Client: The target is a mobile element protein from Bosea, and my starting design is a 77-residue minibinder.

Target: MSQTKADLVREVLGELFSLASGQAPNAEDTAWVEQRIEPALALLARKNVIYIADAGAIADEAFDPLVAYLAQVCGPKFGRPRDFAARQAAEEELRLVQRIGTGTGALLTVDPGLRRRHPRSLTGQI

Starting design: MSEEDRKILIEMVKIFRKKFKDDVKEIKKNGEGSHSDLLLLWFIFDGDVLEKNEELWDRIPEDEAFAIFKEELLAPQ

In silico complex, binder last:
């Protein structure tokens, strides 16, 4: 099952408005988030974090960490301070998703204590 | 934004532009269709600059910083 670009925009805006705003997102807010999706995916690929070829078909395992990542990227527009630790944490979750999704990828780059092969991944728990 | 902060930001963008000159050349070549590539470079710049200069970025509104970044990145060389 995969999630769409529209699903991603909706969840990012929901995250950004969940705590403080009594105001619903408008078209400007939607466009602000939407236009940042593909550049963010390109940056994540450039940094060898995760490779998501189609922003319109996001794997369920990557969806929540990607929402968290984009919420940090877009946060300053919505009055949230920059939080590099939160962004880095989302990047690491995405890196784990990429490794598990490929089955062989980056096992050697992860702390042995975090290297679990059972279905306890942060996004793939069933 | 103070005039001093503006000058500091411009110098940072000039250094960044030099490091990414091939990417900048491609953006200029593609013109209006390169907004996504511009935002990619902005994300790289924002991450590198913020990590080193948090106090400066706390003083500069993001919209003003991006406008200066875009103008200086794409200026004639």

How does the binder sit?

Consultant: Every structure here is computed, and every effect reflects a model's rating of the interface rather than a measurement. The binder leans mainly on its second helix. Its F43 lies against target R36, P39, A40 and V73. Nearby, binder L39 meets target Q35, R36 and P39, binder L40 meets A42 and L43, and binder I44 meets L43 and R46.

Polar contacts surround this hydrophobic patch. Binder H35 hydrogen-bonds to target Q35, binder D46 forms a salt bridge with target R82, and binder D23, on helix 1, forms another with target R46. This design is the reference until a mutant outperforms it.

Client: What does the replacement E51D do in helix 2?

Consultant: Predicted binding is reduced. Binder E51 only grazes target F84, and with the shorter aspartate the model cannot place the binder reliably. The charge is the same, and so faint a contact does not explain the loss.

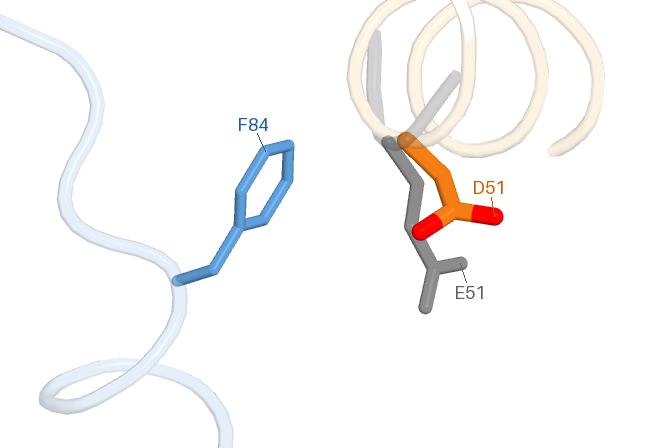
E51D overlaid on the reference pose near target F84, with the old side chain gray, the new one orange and the target's residues blue. Dashes in these pictures mark polar contacts in a single prediction; the text counts only contacts that most of the models share.

Client: And L50P, next door?

Consultant: That mutant underperforms in silico. Binder L50 has no lasting contact with the target, and the proline version has no dependable pose. Proline constrains the backbone, but the contacts leave the cause open.

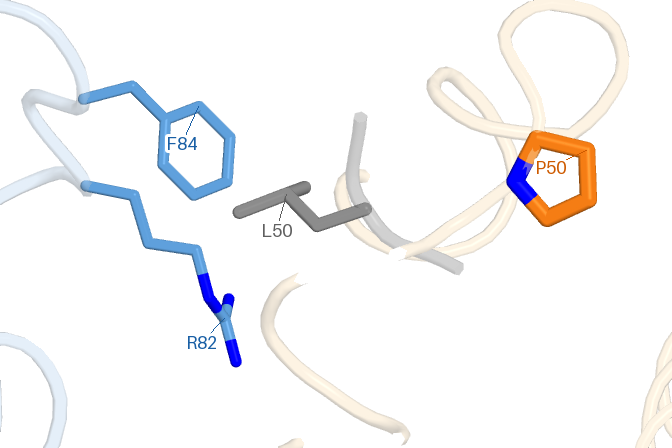
L50P laid onto the reference pose, beside target R82 and F84.

Client: What about F20D, F43S and L50A together?

Consultant: The binder is far less likely to bind, by the model, and its position becomes uncertain. Serine is too small and polar to cover the target surface around P39 and V73 as binder F43 does. That is a plausible cause, though the mutant also loses hydrophobic side chains at binder positions 20 and 50.

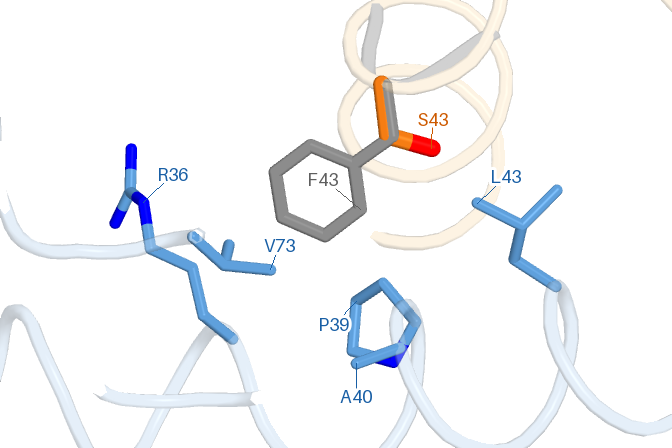
F43S on the reference pose, among target R36, P39, A40, L43 and V73.

Client: How does L50R fare?

Consultant: It is predicted to bind much more weakly, with no settled pose. The leucine has no steady target contact to lose. A positive charge near target R82 and R87 may be repelled, though that is an inference.

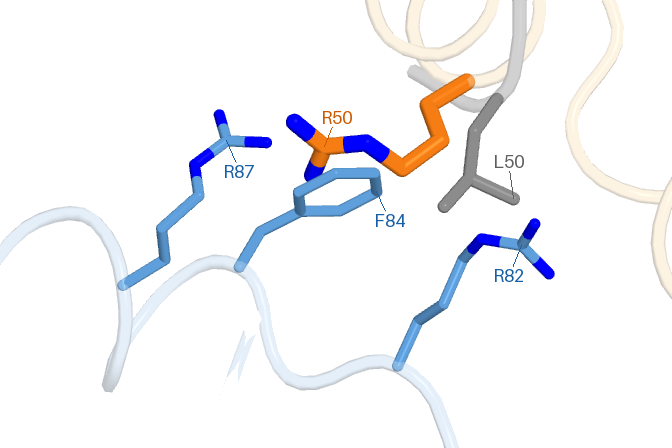
L50R overlaid on the reference pose, with target R82, F84 and R87.

Client: Suppose D23T, L39F and L40E are combined.

Consultant: Predicted binding drops sharply, and no trustworthy pose emerges. Threonine cannot keep the salt bridge to target R46, phenylalanine adds bulk beside target P39, and glutamate puts a charge where binder L40 meets nonpolar target A42 and L43. Any of these could contribute.

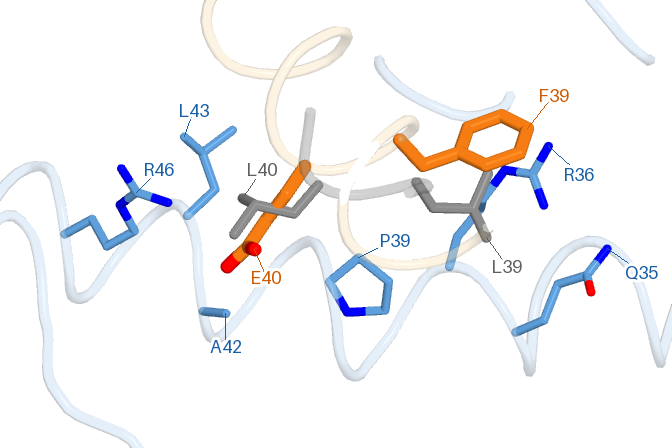
L40E and L39F with target Q35, R36, P39, A42, L43 and R46.

Client: What happens with E51L?

Consultant: This mutant is less likely to bind, by the model. Leucine might seem a natural partner for target F84, which the glutamate brushes, but no reliable pose shows such packing. Added hydrophobicity alone appears insufficient here.

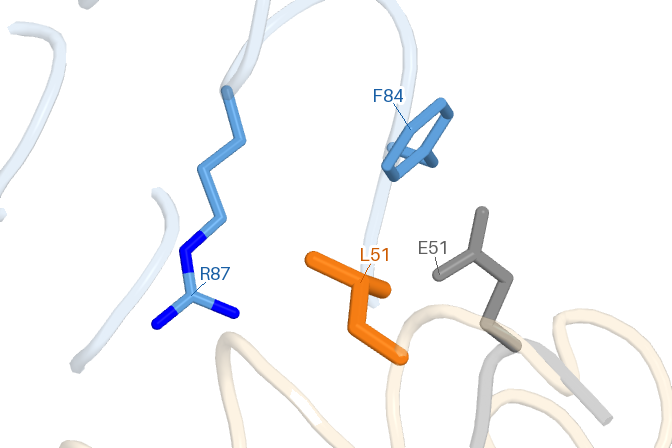
E51L beside target F84 and R87.

Client: And H35V, I44Q and D46W, all on helix 2?

Consultant: Together they underperform badly in silico, leaving the binder's placement unclear. Valine cannot make the hydrogen bond to target Q35, glutamine brings a polar group to the packing against target L43 and R46, and tryptophan has no charge to pair with target R82. This mutant cannot separate those effects.

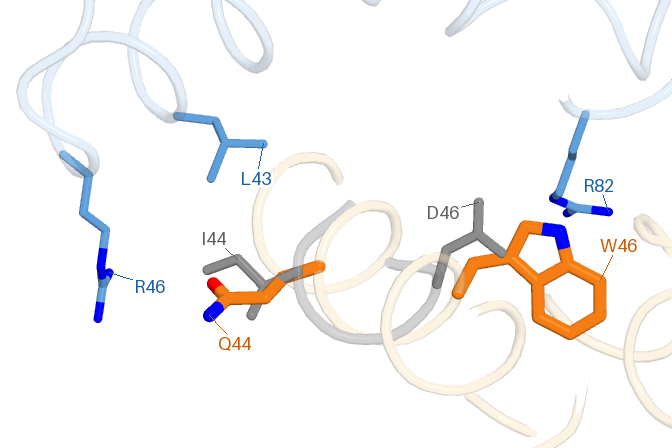
D46W and I44Q on the reference pose, facing target L43, R46 and R82.

Client: What of F43I, I44V and L50N?

Consultant: Predicted binding is greatly reduced, with no convincing pose. Binder positions 43 and 44 stay hydrophobic but shrink, so they may no longer reach across the target surface from V73 to R46. L50N could also share the blame.

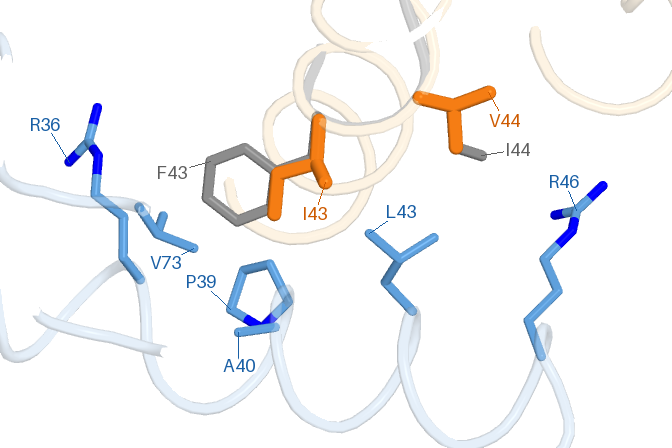
F43I and I44V on the reference pose, with target R36, P39, A40, L43, R46 and V73.

Client: How about D23Y, L39F and D46E?

Consultant: The combination is predicted to bind more weakly, and its pose is uncertain. Tyrosine removes the charge facing target R46, and phenylalanine enlarges the side chain against target R36 and P39. Glutamate keeps the charge for target R82 but lengthens its reach. No single cause is isolated.

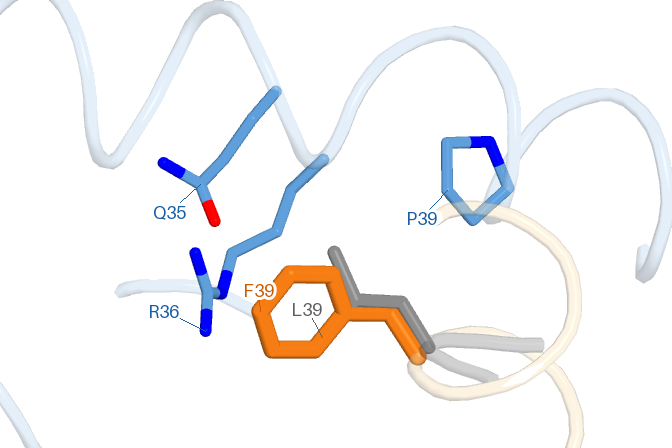
L39F laid onto the reference pose, against target Q35, R36 and P39.

Client: What does F20D do by itself?

Consultant: It underperforms in silico. Binder F20, on helix 1, lightly touches target R46. Aspartate could in principle pair with that arginine, but the model finds no firm arrangement. The ring may help support the binder's own helices, although the target contacts cannot establish that.

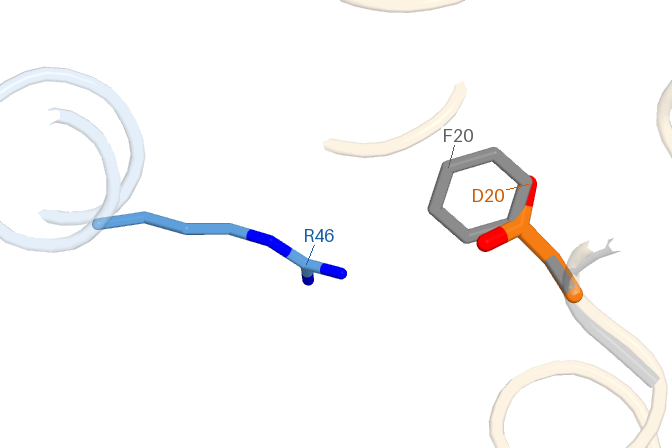
F20D overlaid on the reference pose near target R46.

Client: And H35L?

Consultant: Predicted binding is improved. Binder H35 hydrogen-bonds to target Q35, whereas leucine packs against it, so a nonpolar contact seems to serve well here. Farther away, binder E62 on helix 3 gains packing against target P76 and R82 and a hydrogen bond to the backbone of K77, which may supply part of the benefit. H35L is carried forward, and this mutant becomes the reference.

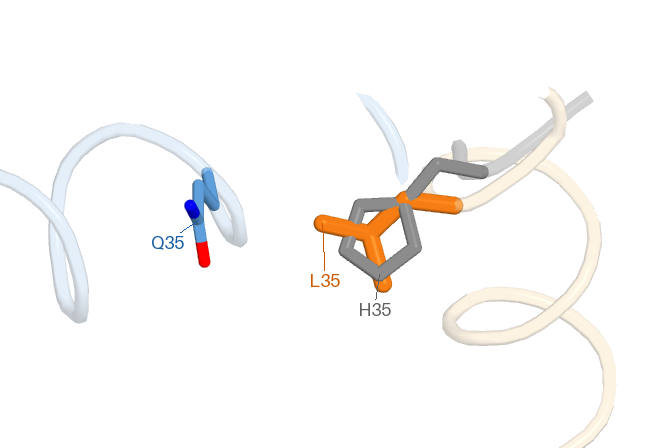
H35L next to target Q35.

Client: On that background, what does D46W do?

Consultant: It makes the binder much less likely to bind, by the model. In the reference, binder D46 forms salt bridges with both R82 and R87 of the target; with tryptophan there is no dependable pose. A small acid probably suits this pair of arginines far better than a bulky neutral ring.

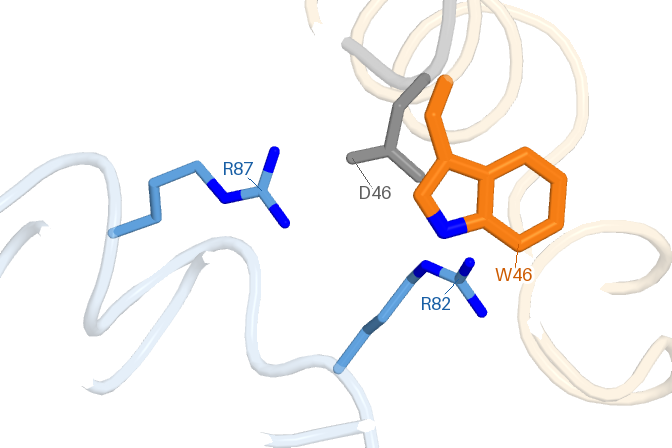
D46W on the reference pose, with target R82 and R87.

Client: What about G47E, one residue along?

Consultant: This mutant is predicted to bind more tightly. Binder G47 hardly reaches target R87, while glutamate packs against it and forms a salt bridge with target K47. Glutamate also favors a helix more than glycine does. These gains seem to outweigh the nearby negative charge of target E91 and the loss of binder E62's packing on target R82. G47E joins H35L in the reference.

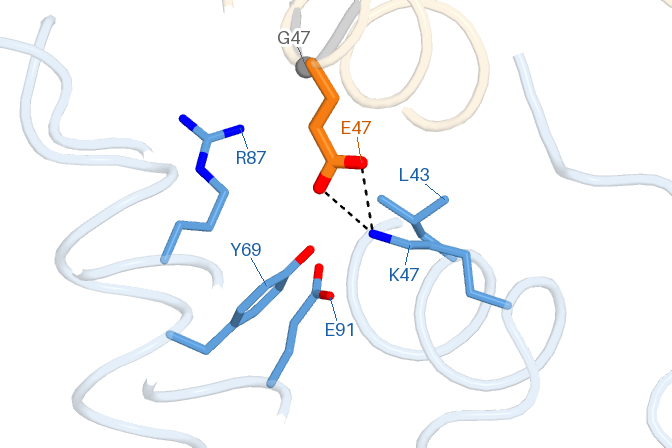
G47E, with the old binder laid onto the new pose, among target L43, K47, Y69, R87 and E91.

Client: How does L39W compare?

Consultant: It underperforms by a wide margin in silico. Like leucine, the tryptophan rests on target R36 and P39, but it trades target Q35 for W32. That exchange does not obviously account for so large a loss; perhaps the bigger ring keeps helix 2 from seating as well.

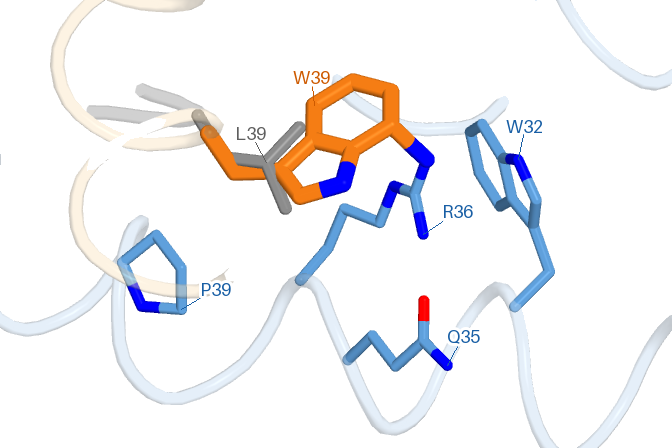
L39W with target W32, Q35, R36 and P39.

Client: And K19R, L39M and E62D together?

Consultant: Predicted binding falls steeply, and the binder has no clear placement. Binder K19 has no stable target partner to lose. Methionine alters the shape presented to target R36 and P39, and aspartate shortens the side chain that reaches target P76. Each replacement is chemically conservative, and which one matters is unresolved.

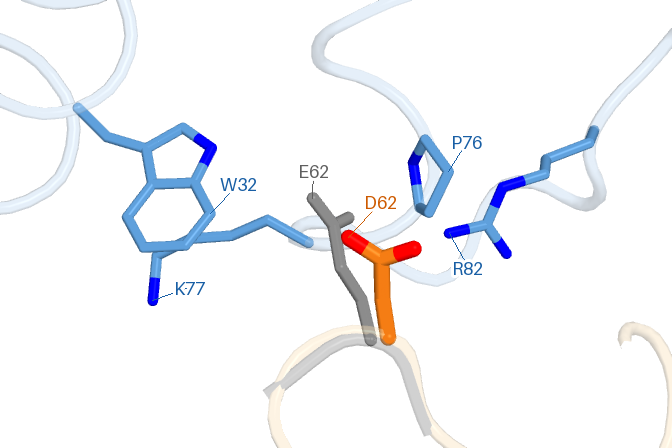
E62D overlaid on the reference pose, near target W32, P76, K77 and R82.

Client: What does K19M do alone?

Consultant: Predicted binding is essentially unchanged. Neither lysine nor methionine at this helix 1 position keeps a contact with the target, which fits the lack of effect. The reference retains K19.

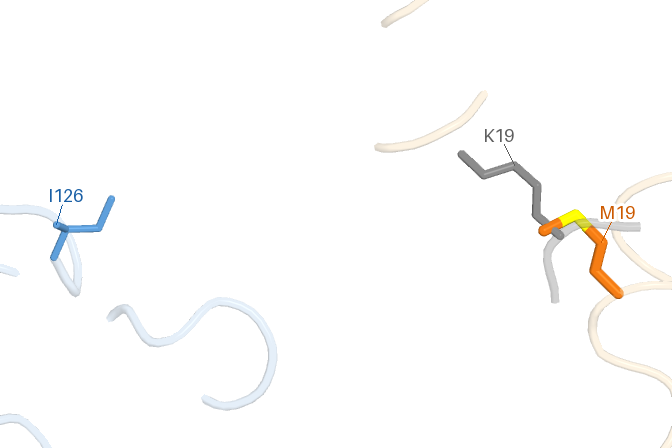
K19M shown with target I126.

Client: What about S34P, S36A and R59E?

Consultant: That mutant is predicted to bind far more weakly and lacks a reliable pose. Binder S36, early in helix 2, only skims target E38 and P39, while binder S34 and the loop residue R59 make no steady target contact. The contacts do not explain the drop; an effect on the binder's own structure is possible.

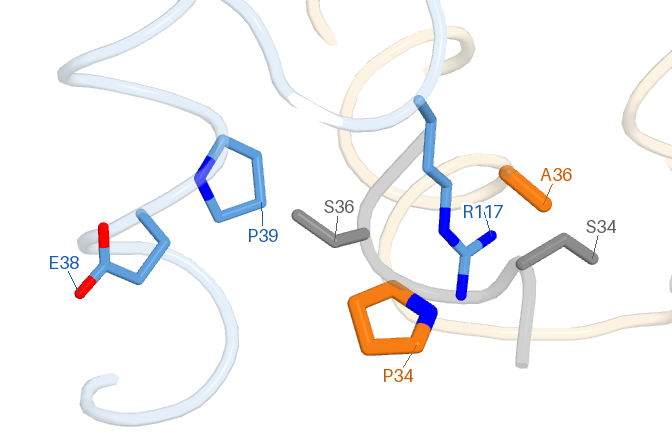
S36A and S34P on the reference pose, with target E38, P39 and R117.

Client: And I44W, L50P and E51Q?

Consultant: This mutant outperforms the reference in silico. Binder I44 touches only target R46 in the reference, whereas tryptophan spreads across L43, R46 and K47. Its broad ring plausibly suits the leucine and the nonpolar stems of those basic residues. Binder P50 gains packing on target F84, and Q51 keeps the contact that E51 has with that ring. Elsewhere, binder F20 settles against target R46 and binder E62 regains target R82, while binder L39 leaves target Q35.

All three replacements are kept, and none can take sole credit. L50P alone reduces predicted binding in the starting design, so either its effect depends on its surroundings or the other replacements offset it.

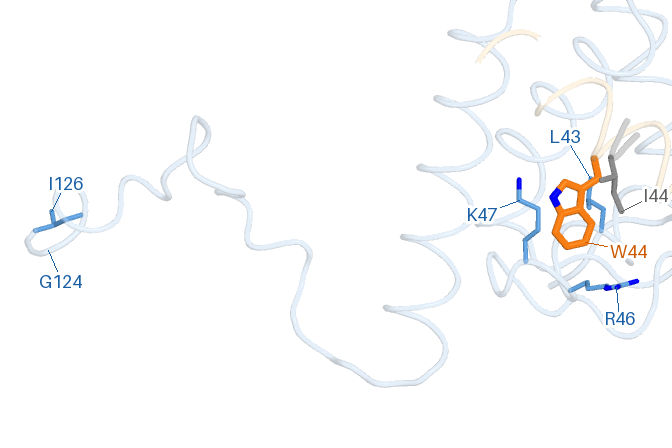
I44W with target L43, R46, K47, G124 and I126.

Client: Which design comes out best overall?

Consultant: The one carrying H35L, I44W, G47E, L50P and E51Q. By the model, it is far more likely to bind than the start, and its interface is predicted with confidence.

Final design: MSEEDRKILIEMVKIFRKKFKDDVKEIKKNGEGSLSDLLLLWFWFDEDVPQKNEELWDRIPEDEAFAIFKEELLAPQ

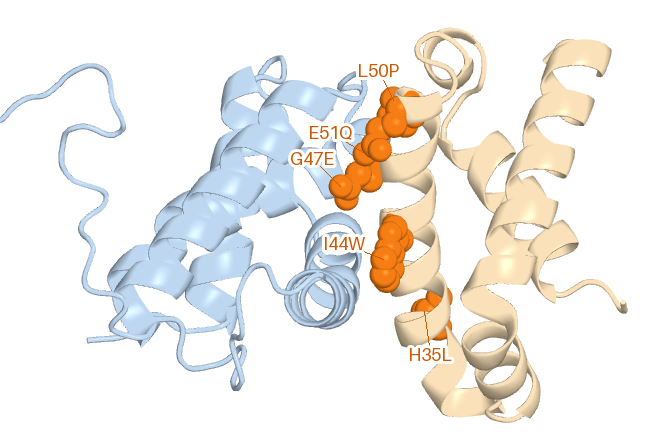
The whole final complex, with the target pale blue, the binder pale orange and side chains that differ from the start as orange spheres.

Client: So what does this target want from a binder?

Consultant: The predictions favor a helix with a hydrophobic center and acidic flanks. In the center, binder L39 and L40 cover target R36, P39, A42 and L43, binder F43 reaches A40 and V73, and binder W44 lies over L43, R46 and K47. The best design thus uses leucines at 39 and 40 and aromatic rings at 43 and 44. Leucine is also favored over histidine at binder position 35, though it has no steady target contact in the final complex.

The acids answer the target's basic residues: binder D23 pairs with R46, D46 with R82 and R87, and E47 with K47 and R87. At the edge, binder P50 and Q51 rest on target F84, while binder W57, E62 and the backbone of I60 gather around target R82.

On the binder, the predictions argue most clearly against tryptophan at 39 or 46 and arginine at 50, and also against aspartate at 20 and aspartate or leucine at 51. Smaller side chains at 43 and 44, a charge at 40 and loss of the acid at 23 look unfavorable too, though that evidence comes only from combined replacements.